# Minibinder variants against a molybdenum cofactor carrier

The target was the molybdenum cofactor carrier from Alphaproteobacteria.

Target sequence: MVTVISGGQTGPDRAALEAAIATGTPYGGWCPKGGWAEDMPEPPGLLALYPNLRETPSDKPEQRTDWNVRDSDALLVLVGREGLGVSTGTERAVRHAVSSGKPVCVASVAEQEAGDRVRAFLRPFTGKPVCIAGPRESESPGLQAAALSKLQPVLAALIN

Starting binder sequence: MSKKEKEEKERKFRTLTLQIGFVELIKSNFKKSKEGAKKYVDKFKKLGVLQFDEKDLEKVKSLDLGGFDKALKELYKELEKVQ

In silico complex, binder last:
Amino acid sequence: MVTVISGGQTGPDRAALEAAIATGTPYGGWCPKGGWAEDMPEPPGLLALYPNLRETPSDKPEQRTDWNVRDSDALLVLVGREGLGVSTGTERAVRHAVSSGKPVCVASVAEQEAGDRVRAFLRPFTGKPVCIAGPRESESPGLQAAALSKLQPVLAALIN
Amino acid sequence: MSKKEKEEKERKFRTLTLQIGFVELIKSNFKKSKEGAKKYVDKFKKLGVLQFDEKDLEKVKSLDLGGFDKALKELYKELEKVQ
């Protein structure tokens, strides 16, 4: 199995944590100081729900985005029909991973083959940390649920 | 599999996944403007992160949105061969 690294934000970040918990996949990662997410603006925020997350010194999401990519061997991005460009935070993650020479996969939850591509991408990283990211729910409505639907079977298949 | 074959497979995997990330960034910025997309091409060429010959650059510059999707499909097909 991989270790899921996530910032805990709405969208694929959150879906990754929930899929990891549902499948018994290890998870970790950095969240902003105070546990901030768009749906959890008040401390302790994410820290109350996801005890394996650690907060960065900064309350700005950019630091935890950079640190999560830094601490991962690969980046998986899940997007909706709007694609990557609706999210400057997600673009930042991809830019940081490419600049650092780290493998990247961008998969649309709307594509029928997305589950197969994601599983194939994650397979070489068994026993390693993989960052999972994507647009916030406010940036791509419906993406969190769709990402969870795709990720949960994939993570379950990788446990064995 | 020999040590050499394993190392080559890993190198191909890393190259393909970097190309995928690059094409995704260009595609994302092409939706905003062609100047934004060109800016990413120039930035990554200058940093030396990706190695492109002139044919590869011309192909990227001439793509429309459907062309980016076709290029990504081809890259993922190649990726399957090394996984």

Nothing here rests on binding measurements, as every structure and outcome was predicted.

## Round 1: Y76S

Changing Y76 to serine in helix 4 of the starting binder weakened predicted binding. The tyrosine had rested against target C105 and R117 and formed a hydrogen bond with the backbone of target V106. Serine kept a hydroxyl but was probably too short to reach these partners, and the variant could not be placed reliably on the target. The starting design remained the parent sequence.

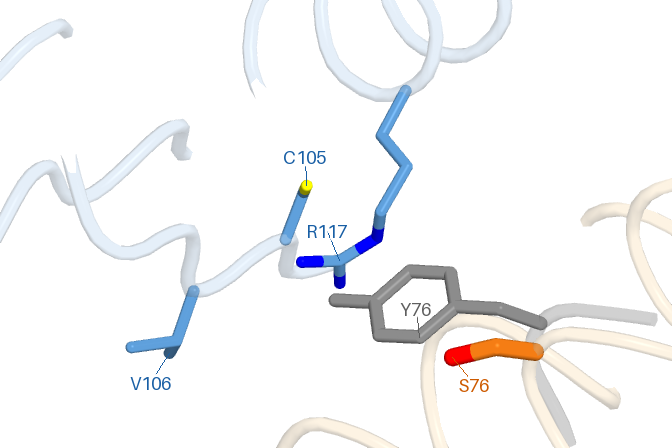
Y76S beside target C105, V106 and R117, with the old side chain in gray, the new one in orange and target residues in blue. Throughout, dashed lines are the polar contacts of just the one model drawn; the description keeps to bonds found in a majority of the models.

## Round 2: F13L

With F13L in binder helix 1, predicted binding was much weaker. F13 had nestled among target P103, F121, P124 and F125, a cluster of rings well suited to an aromatic partner. No dependable binding arrangement emerged for the leucine variant, which suggested that hydrophobic character alone was not enough here.

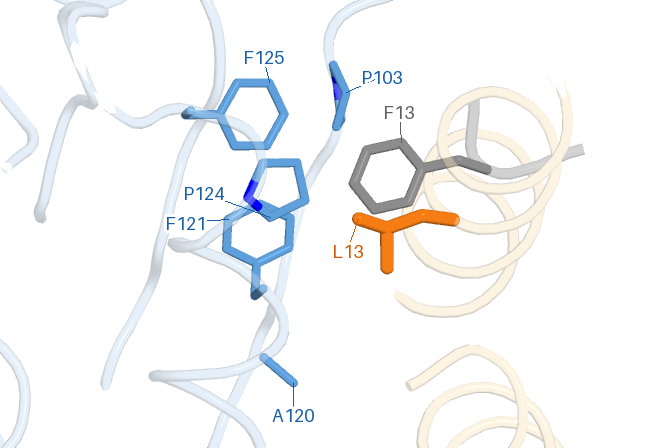
F13L with target P103, A120, F121, P124 and F125.

## Round 3: E24R

The helix 1 change E24R gave weaker predicted binding. The glutamate had lain against target V106 without forming a salt bridge. Arginine's greater length or its positive charge, in the neighborhood of target R117, may have been unfavorable, but the variant's placement was too uncertain to tell.

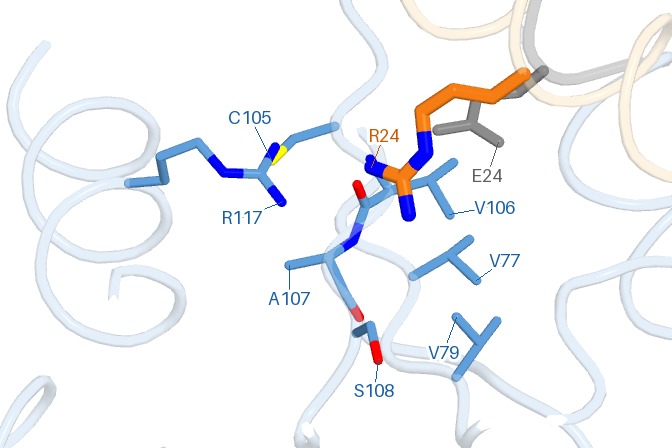
E24R overlaid on the parent sequence's pose, with target residues including C105, V106 and R117.

## Round 4: Y40E

Predicted binding became much stronger with Y40E in binder helix 2. Tyrosine had leaned on target R95 and hydrogen-bonded to it, whereas glutamate formed a salt bridge with it. Pairing the arginine with an opposite charge probably outweighed two losses elsewhere: binder L25's contact with target V94 and binder N29's hydrogen bond to target E91. This variant became the parent sequence.

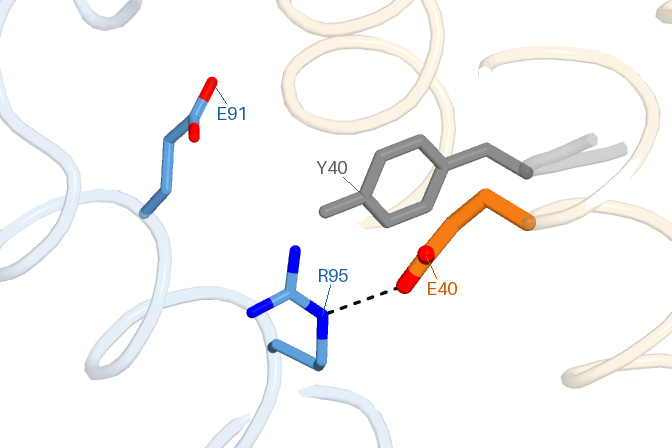
Y40E next to target E91 and R95.

## Round 5: F44E

F44E, one turn further along helix 2, made predicted binding much weaker. The phenylalanine had covered target V98 and S99, while glutamate held no lasting contact with the target. Binder L50 gained a contact with target V98, but this apparently could not make up for replacing a nonpolar ring with a charge beside that valine.

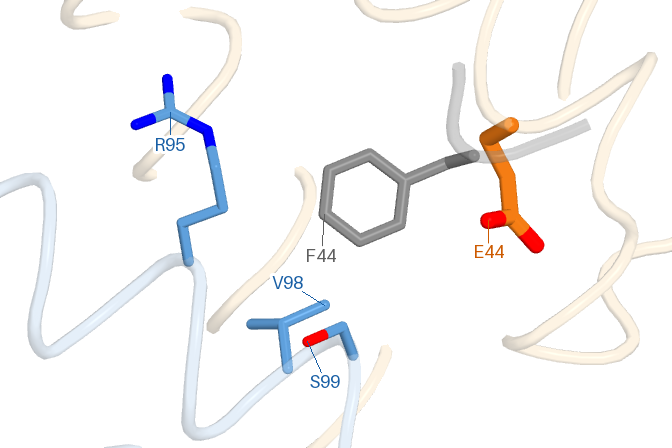
F44E with target R95, V98 and S99.

## Round 6: K32V

Much weaker predicted binding followed the change K32V in helix 1. The lysine had formed a salt bridge with target E91, and it had both touched target G85 and hydrogen-bonded to its backbone. Valine, short and uncharged, kept none of these contacts. The position seemed to need lysine's reach and its charged tip.

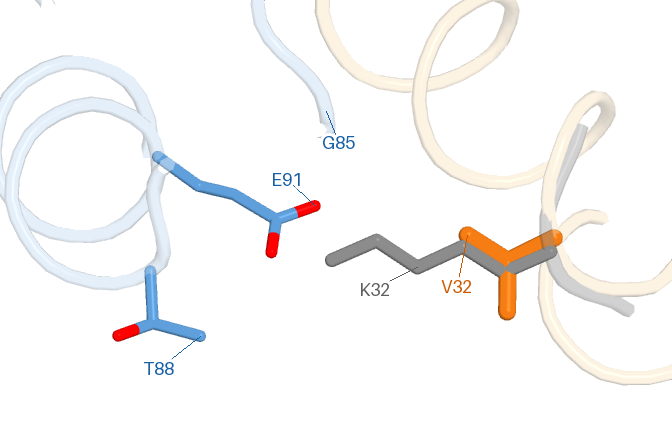
K32V near target G85, T88 and E91.

## Round 7: F13A

Trimming the binder's side chain with F13A left predicted binding far weaker. Alanine lost the contacts with target P103, F121, P124 and F125. New contacts from binder F22 to target V98 and from binder L25 to target V94 did not compensate. Together with F13L, this pointed to a need for a large, flat ring at position 13.

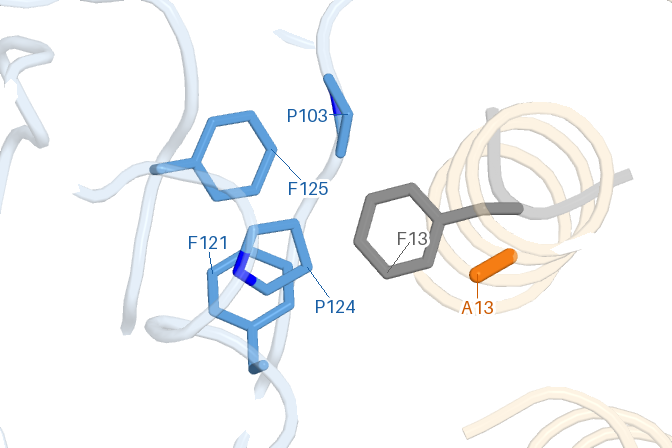
F13A facing target P103, F121, P124 and F125.

## Round 8: R14L

R14L in helix 1 left predicted binding about the same. In the parent sequence, arginine had only grazed target G101 and P103. Leucine settled against P103, and binder L18 picked up a contact with target K102. The added contacts brought no clear benefit, so the position appeared tolerant of either side chain, and R14 was retained.

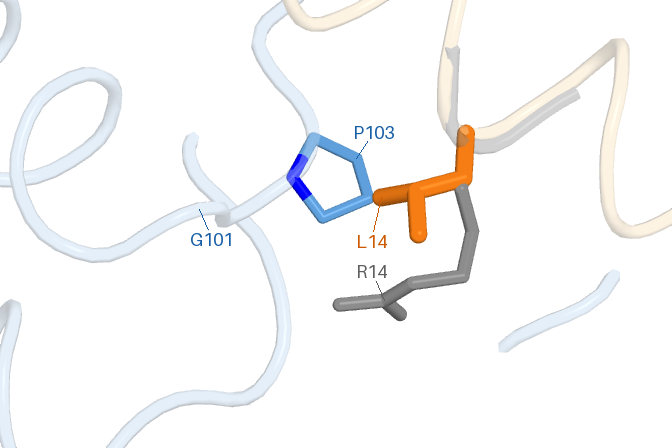
R14L beside target G101 and P103.

## Round 9: F44T

The F44T variant was predicted to bind much more weakly. Where the ring had lain across target V98 and S99, threonine only brushed V98, probably because it was too small to fill the space. Binder L18 also lost its contact with target V98, and binder K43 came close to target R95, putting two positive charges together.

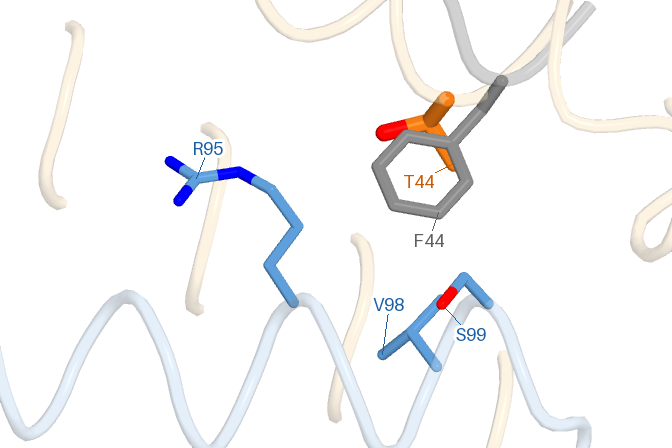
F44T alongside target R95, V98 and S99.

## Round 10: L25D

Predicted binding was far weaker after L25D in helix 1. Leucine had sat against target E91 and R95, presumably along the nonpolar stems of their side chains. The aspartate variant had no well-defined position on the target. A short, charged side chain likely could not supply that packing and may also have repelled target E91.

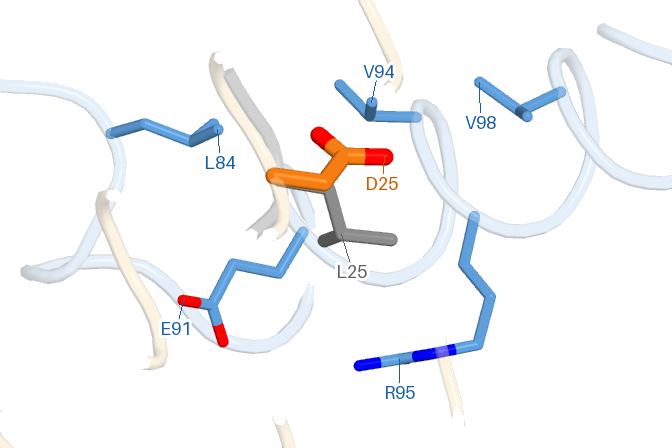
L25D superimposed on the parent sequence's pose, with target L84, E91, V94, R95 and V98.

## Round 11: I20V

The helix 1 change I20V made no appreciable difference to predicted binding. Isoleucine and valine each made only glancing contact with target V104, so the extra carbon of isoleucine seemed to contribute little to the interface. The parent sequence kept I20.

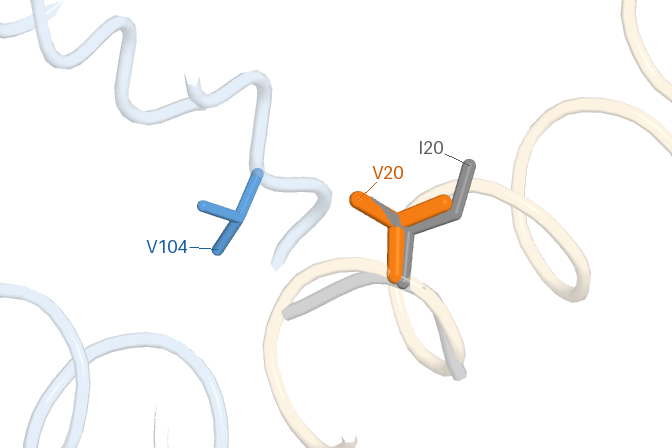
I20V next to target V104.

## Round 12: N29L

N29L in helix 1 strengthened predicted binding. Like the asparagine before it, leucine only skimmed target E91 and R95, and the one gain was that binder S28 now packed against target E91. These contacts did not fully explain the result, although leucine's greater preference for helices may have steadied this part of the binder. N29L joined Y40E in the parent sequence.

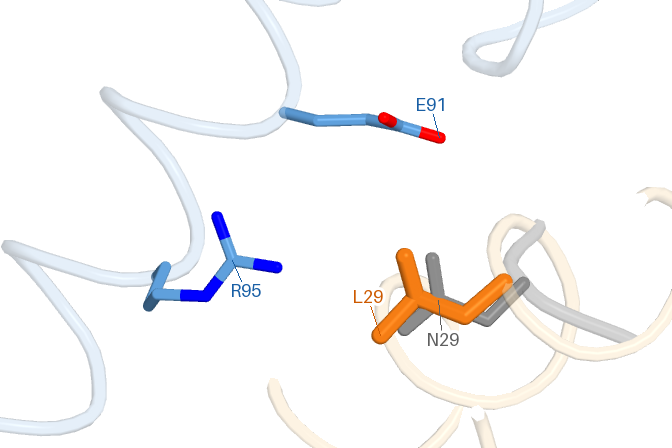
N29L with target E91 and R95.

## Round 13: Y76A

With Y76A, the binder's predicted binding became much weaker. Alanine gave up tyrosine's hydrogen bond to the backbone of target V106 and its packing against target R117. Contacts from binder S28 to target E91 and from binder Q83 to target A120 also loosened, although binder L25 reached target V94. As with serine, a small side chain seemed unable to span the gap from helix 4.

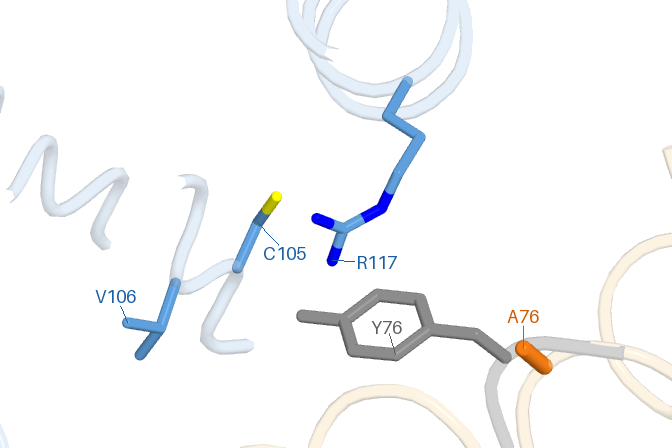
Y76A near target C105, V106 and R117.

## Round 14: V49Q

V49Q, in the binder loop after helix 2, resulted in weaker predicted binding. Valine had fitted against target S99, but glutamine made only marginal contact with it. A compact, nonpolar side chain probably sat more readily at this spot than a longer, flexible, polar one.

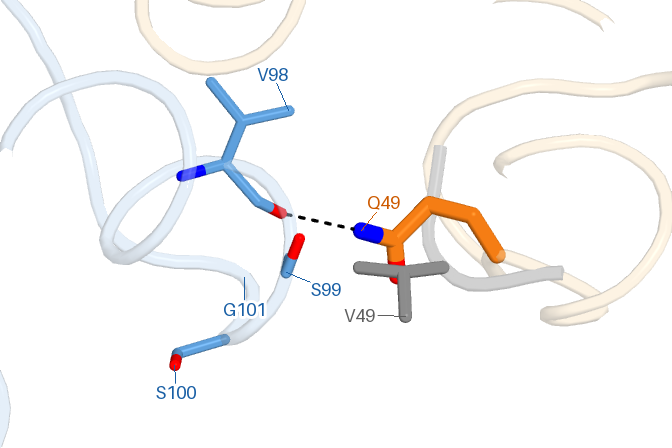
V49Q beside target V98, S99, S100 and G101.

## Round 15: L29G

Removing the side chain with L29G weakened predicted binding greatly. Leucine's light contacts with target E91 and R95 disappeared, binder S28 stopped packing against target E91, and binder K32 lost its hydrogen bond to the backbone of target G85. Binder E40 also came near the like-charged target E91, while binder L25 gained contacts with target E91 and V94. Flexibility in helix 1 was a plausible cause, since the ranking of leucine over asparagine, with glycine far below leucine, agreed with their tendencies to form helices.

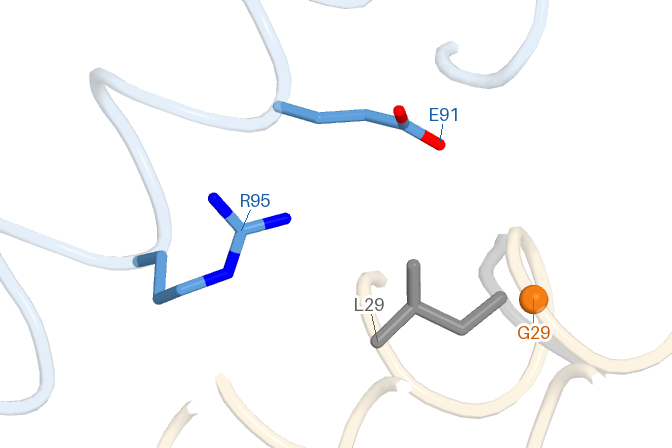
L29G facing target E91 and R95.

## Round 16: F44H

Binding was predicted to be weaker with F44H. Histidine only just reached target V98 and S99, where phenylalanine had made firm contact. Binder K43 again approached target R95, and binder S28 lost its packing against target E91. The setback was smaller than those from glutamate and threonine in the earlier parent sequence, perhaps because histidine preserved a flat ring, though a smaller and more polar one.

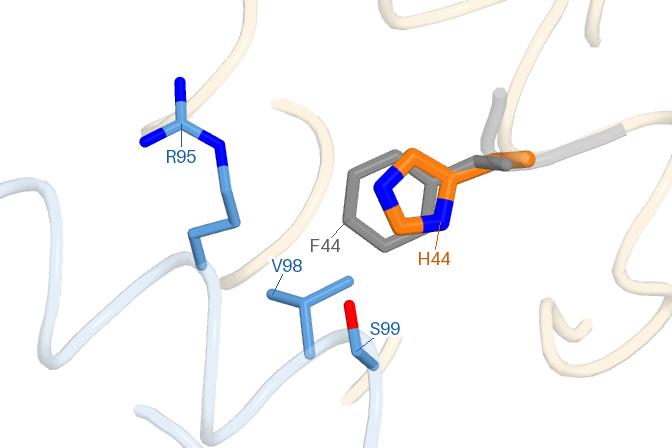
F44H with target R95, V98 and S99.

## Round 17: L18V

The change L18V in helix 1 gave stronger predicted binding. Valine kept leucine's contacts with target V98 and G101 and added target K102, suggesting that the shorter side chain fitted this turn of the target better. Elsewhere, binder F52 met target V98, and binder L25 took over from S28 in packing against target E91. Binder Y76 exchanged its hydrogen bond to the backbone of target V106 for one to target R117. L18V was carried into the parent sequence.

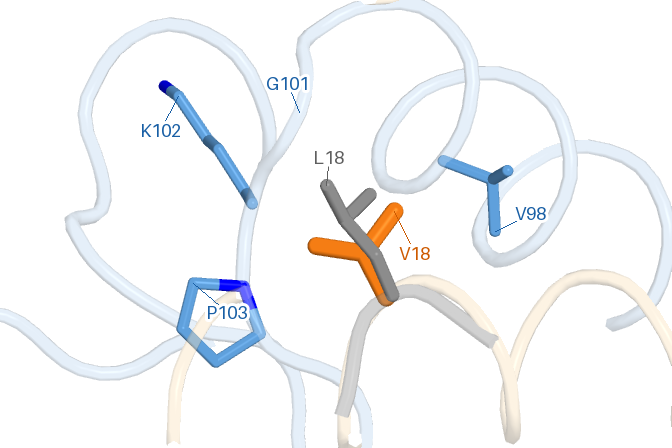
L18V among target V98, G101, K102 and P103.

## Round 18: L25K

L25K made predicted binding much weaker. Leucine had again been lying against target E91 and R95, and with lysine the complex could not be modelled with confidence. A positive charge may have been repelled by target R95. Since aspartate had also fared badly, the simpler inference was that this position needed a nonpolar side chain despite its charged neighbors.

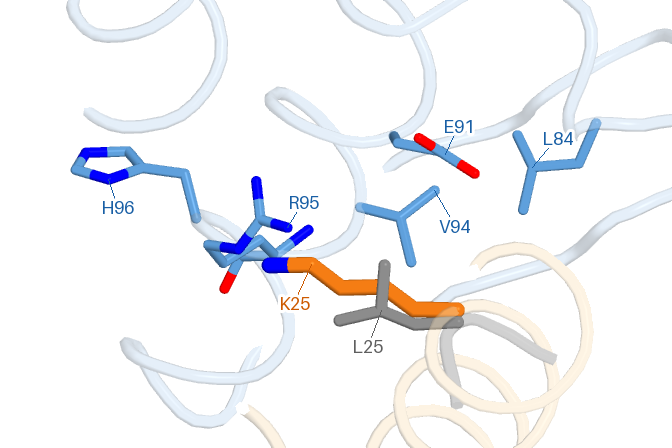
L25K laid over the parent sequence's pose, with target L84, E91, V94, R95 and H96.

## The resulting design

The best design overall combined Y40E, N29L and L18V. Its predicted binding was much stronger than that of the starting binder, and its interface was modelled with confidence.

Final binder sequence: MSKKEKEEKERKFRTLTVQIGFVELIKSLFKKSKEGAKKEVDKFKKLGVLQFDEKDLEKVKSLDLGGFDKALKELYKELEKVQ

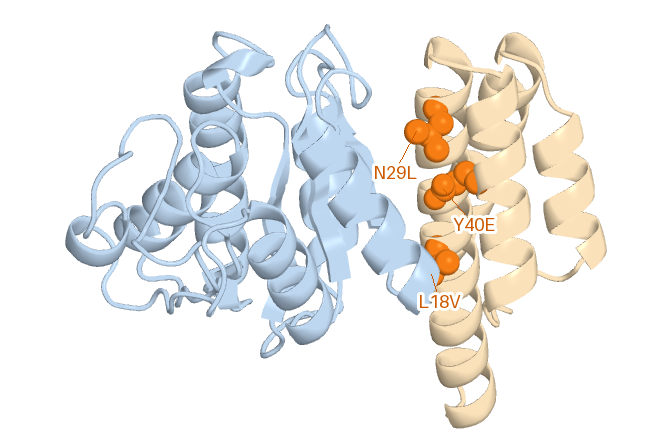
The whole final complex, with the target in pale blue, the binder in pale orange and the side chains that differ from the start as orange spheres.

## What the predictions favored

The predictions favored three aromatic anchors on the binder: F13 in the cluster of target P103, F121, P124 and F125, F44 over target V98 and S99, and Y76 against target R117. Every smaller or more polar replacement tried at these positions weakened predicted binding.

Around target E91 and R95, the preferred arrangement combined opposite charges with nonpolar packing. Binder K32 paired with target E91 and binder E40 with target R95, while binder L25 lay against both target residues. A helix-favoring leucine did best at binder position 29, and compact valines suited position 18, beside target V98, G101 and K102, and position 49, beside target S99. Binder positions 14 and 20 each tolerated the one change tried.

The predictions argued against shrinking the aromatic anchors and against a charge of either sign at binder position 25. They also disfavored glutamate at 44, arginine at 24, glycine at 29, glutamine at 49 and a short, uncharged side chain at 32. An added charge helped only at position 40, where it formed a salt bridge with the target.